Mutations in a nanobody designed against an RpiR family transcriptional regulator

The target was an RpiR family transcriptional regulator from the Rhizobium/Agrobacterium group, possibly a single domain of it.

Target sequence: MCRILVIEEPTTFDELVDIVCASDQKLSSDQALVAKTIISTPEIMAFGTARSVADRCGTSPSTVMRLATSLGFASFRELRKLFRQHVRMTSSRSSK

Starting nanobody, numbered sequentially along the chain: EVQLVESGGGLVQAGGSLRLSCVASGIDISGHLMAWYRQPPGNERDWVATILGDRLYYADSVKGRFTVSRDNAKNTLYLQMNSLEPEDTATYYCWDEPPDIWGQGTLVTVSS

This is the structural model for those sequences.
Amino acid sequence: MCRILVIEEPTTFDELVDIVCASDQKLSSDQALVAKTIISTPEIMAFGTARSVADRCGTSPSTVMRLATSLGFASFRELRKLFRQHVRMTSSRSSK
Amino acid sequence: EVQLVESGGGLVQAGGSLRLSCVASGIDISGHLMAWYRQPPGNERDWVATILGDRLYYADSVKGRFTVSRDNAKNTLYLQMNSLEPEDTATYYCWDEPPDIWGQGTLVTVSS
């Protein structure tokens, strides 16, 4: 289940997942789809652009950028940075 | 000074192959998160492929055709590009994080 935290900007992937769960009523249906997709397949966010993520999700780049600010990040780049951090951590653990 | 220098670009016919090289100097790239990106004419820079340790990631558009690899002894990142299509025409950039630097790019032109 979702863990509810009071944070303005998440600093870990797990905190991000908690915020997405807590923000379900604030996100549009397109934003929710983007959030679900990037959480399940983090590499598309970690290495992509707003356009490539939007294309994967069948939405617009502006929706992807608005998701970043809706989740408490200053920009798409800051959201992407957290995903890059996550991929680094997961790679060292899931090399099996 | 830390530099990434791409080479190996050129003109190739559709269906052909090219291998791009990115030679790093001033930094040891072993184990680094590194990637290839490309910028088609008149378009934004797009992700192509990433290497992180033993893990390789590819954009859907190049999966099965392109292979990223790294030779730590030569401090060099490679991109093997097979079954090239005109849509692969772009300037290809090498990227390293850390320290978040880019090469100058190498132009690949795929003619029909």

Every structure and binding outcome described here was predicted by computation, and none was measured.

The first mutant carried p.Glu97Thr in CDR3, where the glutamate formed a salt bridge with target Arg88. It ranked far lower than the starting design, which remained the current lead. The threonine variant could not be placed on the target with confidence. A short, neutral side chain cannot form an ion pair with arginine, so the lost salt bridge was the likely cause.

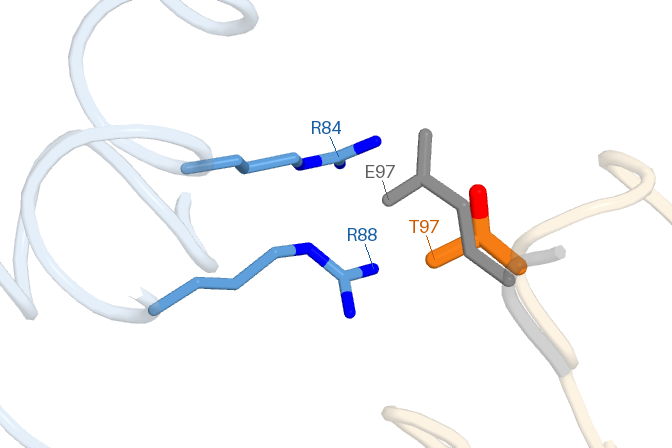
The p.Glu97Thr mutation near target Arg84 and Arg88, with the old side chain gray, the new one orange and target residues blue. Dashes in these pictures mark polar contacts in a single prediction; some don't hold up in repeat predictions, and the text doesn't count them.

In CDR2, p.Leu52Val shortened a side chain that lay against target Val87, Arg88 and Ser91. This mutant ranked far higher and became the current lead. Val52 touched only Ser91, while nanobody Trp47 gained contact with target Glu43 and nanobody Tyr57 lost contact with target Phe47. The smaller residue may have let the nanobody settle more comfortably against the helix bearing Ser91.

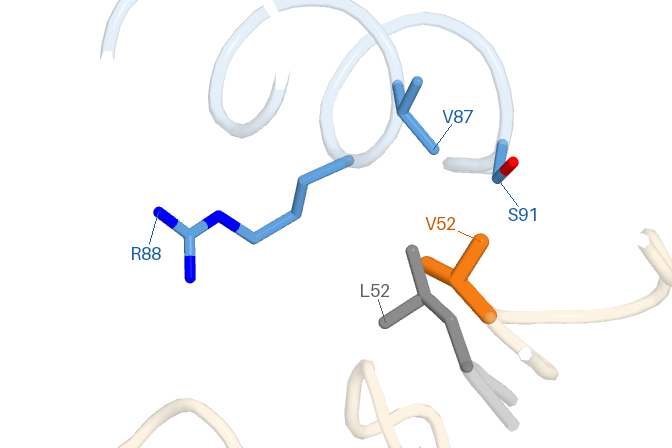
The p.Leu52Val mutation with target Val87, Arg88 and Ser91.

The p.Tyr57Phe mutation removed the hydroxyl from a CDR2 ring that rested on target Glu43 and Val87. It was predicted to be harmless but no improvement, and was not kept. Phenylalanine preserved both contacts, suggesting that the hydroxyl contributed little.

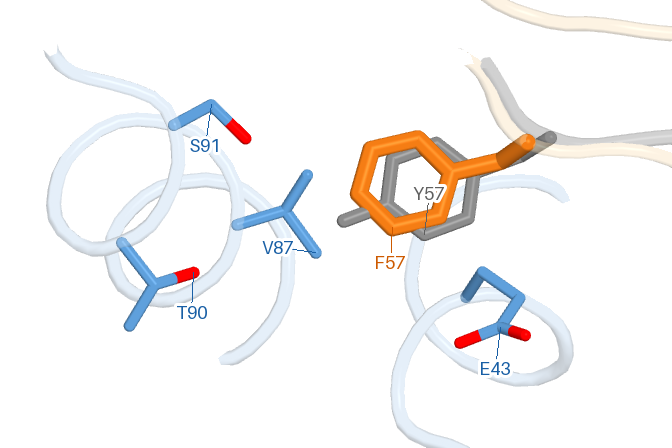
The p.Tyr57Phe mutation with target Glu43, Val87, Thr90 and Ser91.

Next, p.Pro98Lys replaced a CDR3 proline that only grazed target Arg88. The mutant ranked higher and took over as the current lead. Lys98 sat close to Arg88, and nanobody Glu44 gained a packing contact with target Arg51. Neighboring positive charges would ordinarily repel, so the local contacts did not explain the gain. Removing the proline may have relaxed the loop.

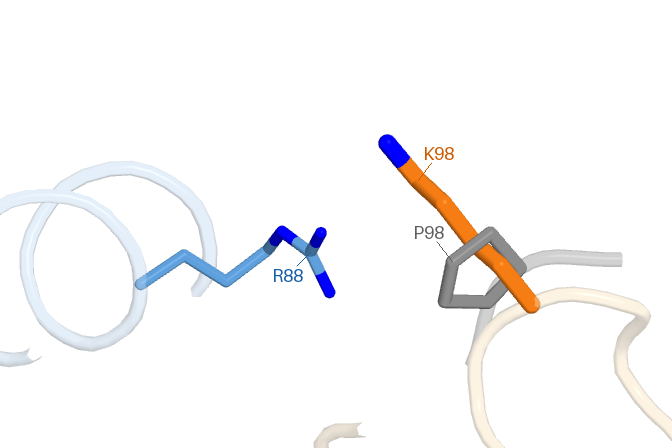
The p.Pro98Lys mutation with target Arg88.

The pair p.Val52Thr + p.Tyr57Gly altered the valine beside target Ser91 and the tyrosine against target Glu43 and Val87. Together they were predicted to be very harmful and were dropped. Thr52 made a backbone hydrogen bond to Ser91, whereas Gly57 scarcely reached Glu43. Nanobody Arg55 gained a salt bridge with Glu43, and nanobody Trp95 met target Phe47. These additions apparently did not offset the loss of nonpolar surface, although neither mutation could be blamed individually.

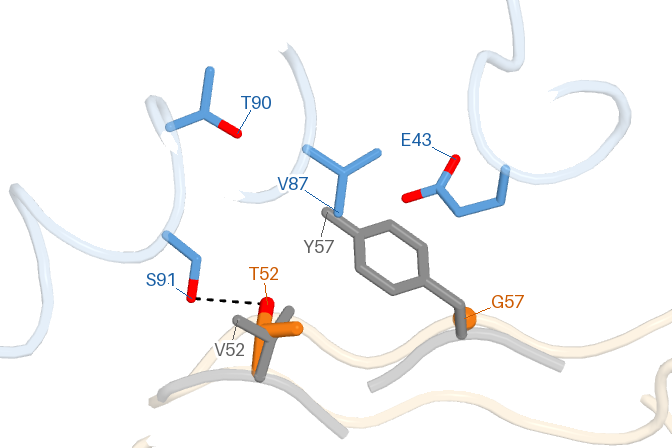
The p.Val52Thr + p.Tyr57Gly mutations with target Glu43, Val87, Thr90 and Ser91.

Thr50 of CDR2, which touched target Phe47, was changed by p.Thr50Phe. The result ranked far below the current lead, which was retained. No reliable binding arrangement emerged. Aromatic rings often pair well, but there was probably too little room here for a second ring.

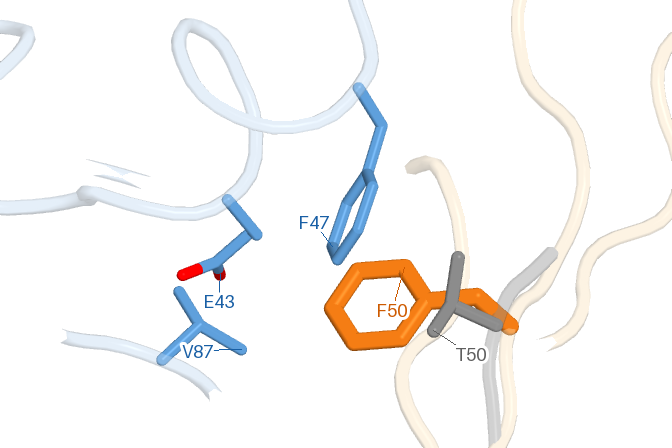
The p.Thr50Phe mutation with target Glu43, Phe47 and Val87.

With p.Tyr57Thr, a small polar residue replaced the ring lying on target Glu43 and Val87. This mutant ranked lower and was set aside. Thr57 still reached Glu43 but no longer touched Val87. Since phenylalanine had been tolerated, the position seemed to prefer a larger, more hydrophobic side chain.

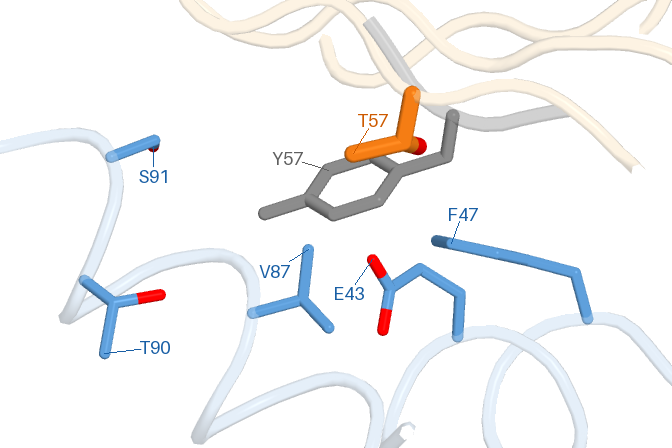
The p.Tyr57Thr mutation with target Glu43, Phe47, Val87, Thr90 and Ser91.

The p.Arg55Ser mutation removed a CDR2 arginine that hydrogen-bonded to the backbone of target Thr90 and lay along Thr90 and Ser91. The ranking was essentially unchanged, and the current lead stood. Ser55 touched target Ser91 and hydrogen-bonded to it, and nanobody Tyr57 gained a hydrogen bond to the same residue. One set of polar contacts appeared to substitute for another, with no evident need for the positive charge.

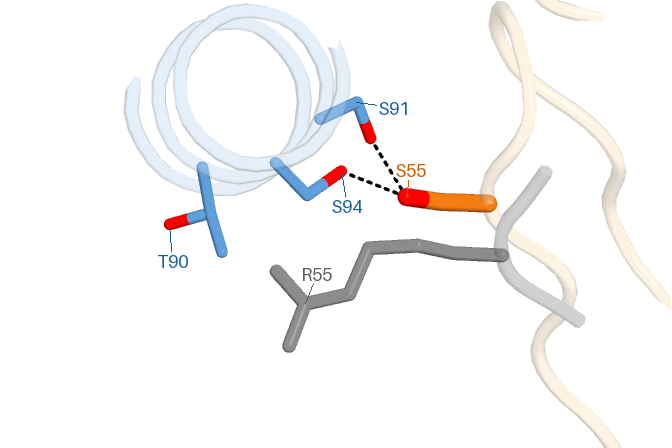
The p.Arg55Ser mutation with target Thr90, Ser91 and Ser94.

In p.Glu97Asp, the acid paired with target Arg88 was shortened by one carbon. The change was predicted to be harmless, without an advantage, so glutamate stayed. Asp97 formed salt bridges with both Arg84 and Arg88 of the target, while nanobody Glu44 lost its packing against target Arg51. Set beside the threonine result, this suggested that negative charge mattered more than exact length.

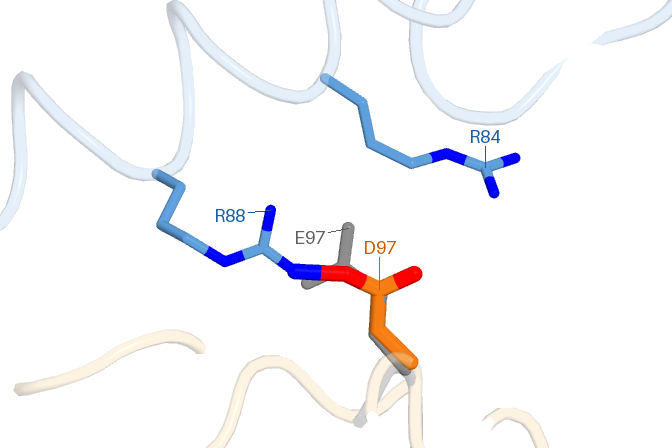
The p.Glu97Asp mutation with target Arg84 and Arg88.

The CDR1 mutation p.Leu33Phe enlarged a residue in contact with target Phe47 and Arg88. It was predicted to be strongly harmful and was not adopted. Phe33 nevertheless kept both contacts and added target Val87, and nanobody Tyr57 regained target Phe47. The contacts alone did not account for the decline, but the rigid ring may have fitted poorly in a space suited to leucine.

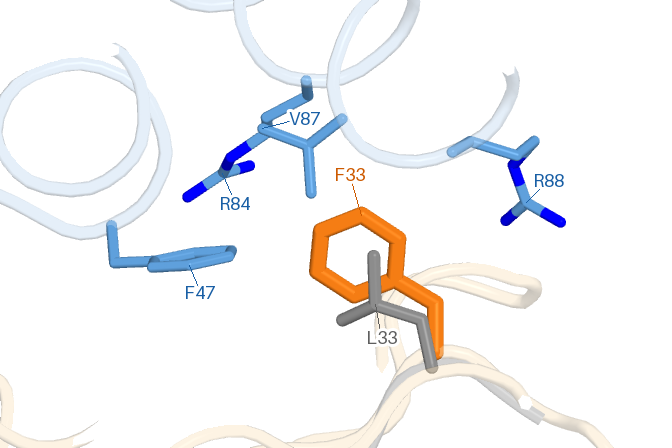
The p.Leu33Phe mutation with target Phe47, Arg84, Val87 and Arg88.

Another mutant, p.Thr50Val, exchanged a hydroxyl for a methyl group in the residue touching target Phe47. It ranked about level with the current lead and did not replace it. Val50 maintained the contact. In the framework, nanobody Glu44 traded its salt bridge with target Arg51 for packing and a hydrogen bond with target Thr49, and nanobody Asp46 hydrogen-bonded to target Ser52. Valine and threonine are similarly shaped, so size probably counted for more than polarity at position 50.

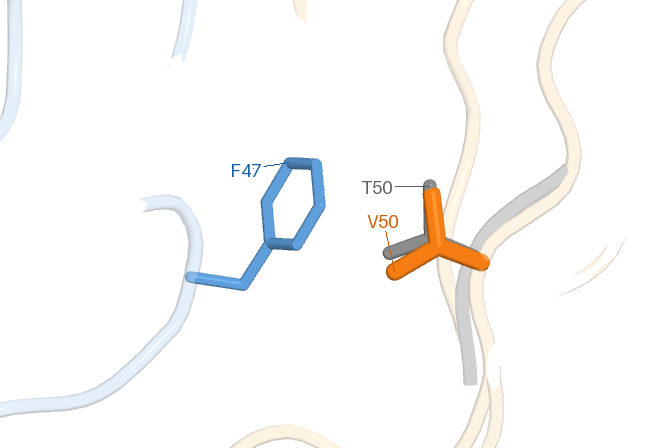
The p.Thr50Val mutation with target Phe47.

The combination p.Val52Thr + p.Tyr57Lys changed the valine next to target Ser91 and the tyrosine over target Glu43 and Val87. It ranked much lower, leaving the current lead in place. The complex could not be modelled with confidence, even though lysine might in principle pair with Glu43. Making both positions more polar may have weakened their packing. Because p.Val52Thr was never tested alone, its share of the loss remained unknown.

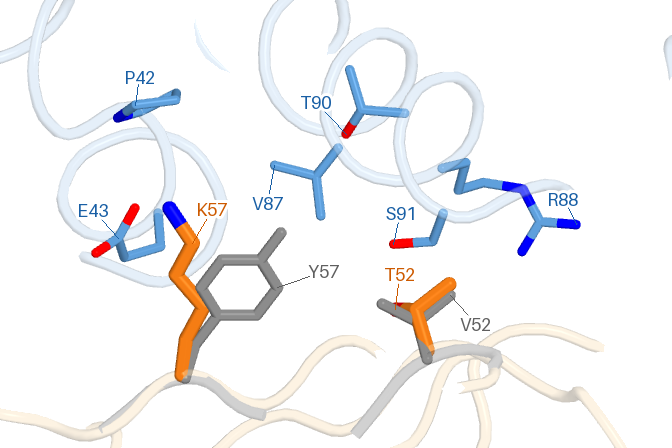
The p.Val52Thr + p.Tyr57Lys variant laid onto the earlier design's pose, with target Pro42, Glu43, Val87, Arg88, Thr90 and Ser91.

In p.Arg55Tyr + p.Tyr57Ile, the residues replaced were the arginine that touched target Thr90 and Ser91, hydrogen-bonding to the Thr90 backbone, and the tyrosine on target Glu43 and Val87. The pair was predicted to be helpful, and this mutant became the current lead. Tyr55 lay against Thr90 and Ser91 without the hydrogen bond, Ile57 touched Glu43, and nanobody Trp95 gained contact with target Phe47. Like threonine, isoleucine missed Val87, so that contact was evidently dispensable in this combination. A ring against the helix and a hydrophobic residue at 57 may have packed better overall, but their contributions could not be separated.

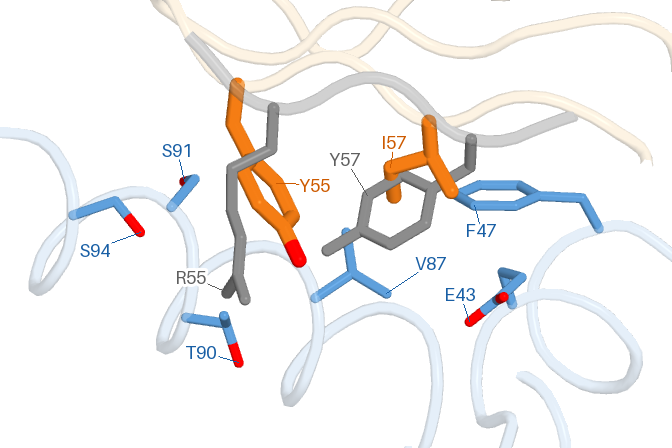
The p.Arg55Tyr + p.Tyr57Ile mutations with target Glu43, Phe47, Val87, Thr90, Ser91 and Ser94.

The threonine against target Phe47 was then changed by p.Thr50His. This mutant ranked far lower than the new current lead and was discarded. Its position on the target was uncertain. Histidine and phenylalanine differ in polarity but both carry rings, whereas the tolerated valine is compact, which pointed to crowding as the shared problem.

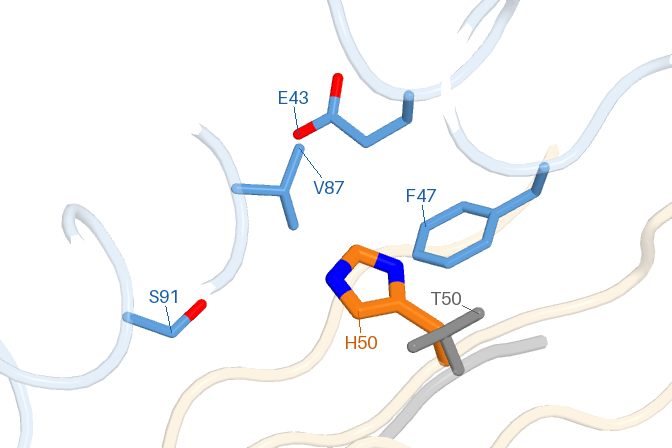
The p.Thr50His mutation with target Glu43, Phe47, Val87 and Ser91.

The p.Leu33Asp mutation put an acid in place of the leucine touching target Phe47 and Arg88. The prediction was that it would be very harmful, and leucine was retained. No dependable model of the complex resulted. Despite the nearby arginine, aspartate probably removed needed hydrophobic contact and placed a charge where it was costly to bury.

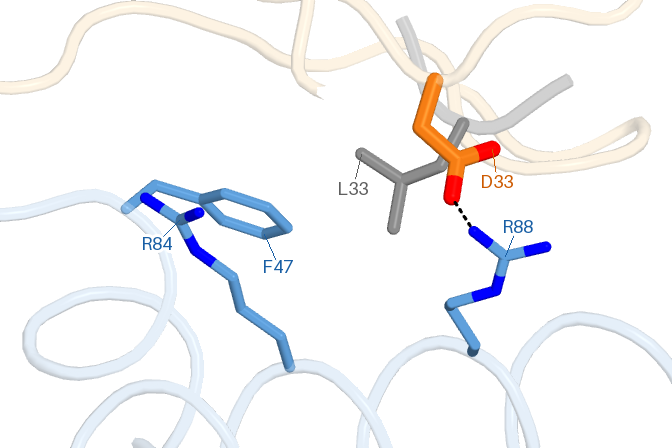
The p.Leu33Asp mutation with target Phe47, Arg84 and Arg88.

The double mutant p.Leu33Ile + p.Glu97Tyr altered both the leucine against target Phe47 and Arg88 and the glutamate paired with Arg88. It fell far below the current lead in rank and was not carried forward. The prediction gave no trustworthy placement. Loss of the negative charge was a plausible cause, as with threonine at 97, but this mutant alone could not distinguish it from the change at 33.

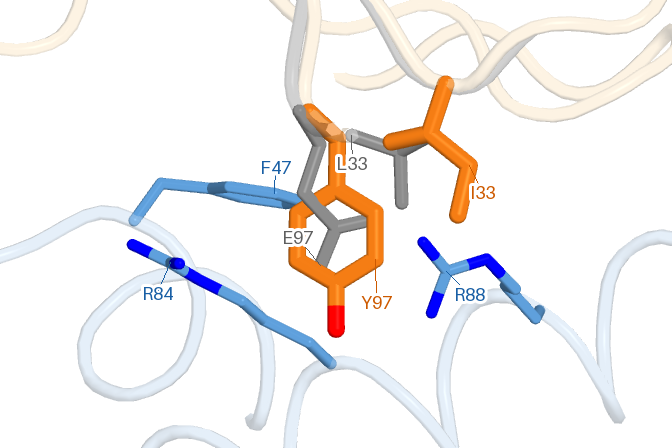
The p.Leu33Ile + p.Glu97Tyr variant laid onto the earlier design's pose, with target Phe47, Arg84 and Arg88.

On its own, p.Leu33Ile moved the branch point of the side chain touching target Phe47 and Arg88. The mutant ranked lower, and the current lead was kept. Ile33 preserved both contacts, so the cost probably reflected a subtler mismatch in shape. The decline was smaller than for the double mutant, implying that p.Glu97Tyr had added harm of its own.

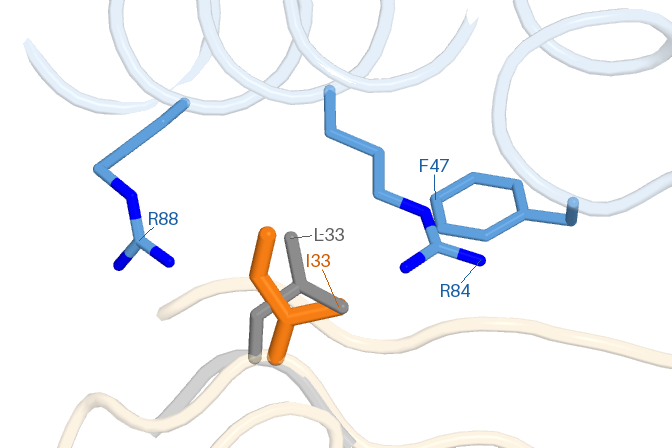
The p.Leu33Ile mutation with target Phe47, Arg84 and Arg88.

The best design overall carried p.Leu52Val + p.Arg55Tyr + p.Tyr57Ile + p.Pro98Lys. It ranked far higher than the starting nanobody, and its interface was predicted with confidence.

Final sequence: EVQLVESGGGLVQAGGSLRLSCVASGIDISGHLMAWYRQPPGNERDWVATIVGDYLIYADSVKGRFTVSRDNAKNTLYLQMNSLEPEDTATYYCWDEKPDIWGQGTLVTVSS

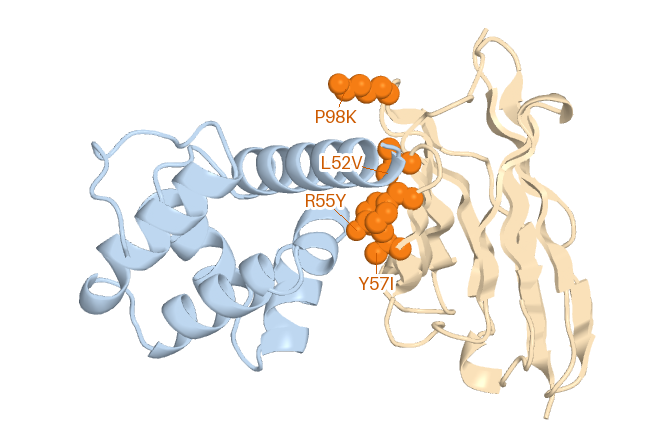
The whole final complex, with the target pale blue, the nanobody pale orange and side chains that differ from the start shown as orange spheres.

Taken together, the predictions favored a binder that surrounded target Phe47 with well-fitted side chains and offered target Arg88 a negative charge. In the best design, nanobody Leu33, Tyr37, Trp47, Thr50 and Trp95 gathered around Phe47, and Tyr37 also hydrogen-bonded to its backbone. Trp47 additionally touched target Glu43, Trp95 touched target Arg84, and nanobody Asp60 formed a salt bridge with target Arg56. Of these nanobody residues, only Leu33 and Thr50 were varied.

The preferred side chains were leucine at 33, a compact threonine or valine at 50, and glutamate or aspartate at 97. Along target Thr90 and Ser91, the predictions favored valine over leucine at 52 and tolerated varied residues at 55. Position 57, beside target Glu43, suited a sizeable hydrophobic side chain, with Tyr55 and Ile57 the best combination tried. Lysine was preferred to proline at 98, for reasons that remained unclear. The predictions argued against rings at 33 or 50, aspartate or isoleucine at 33, loss of the acid at 97, threonine at 57, and Thr52 combined with glycine or lysine at 57. Additional contacts did not by themselves make a design rank higher.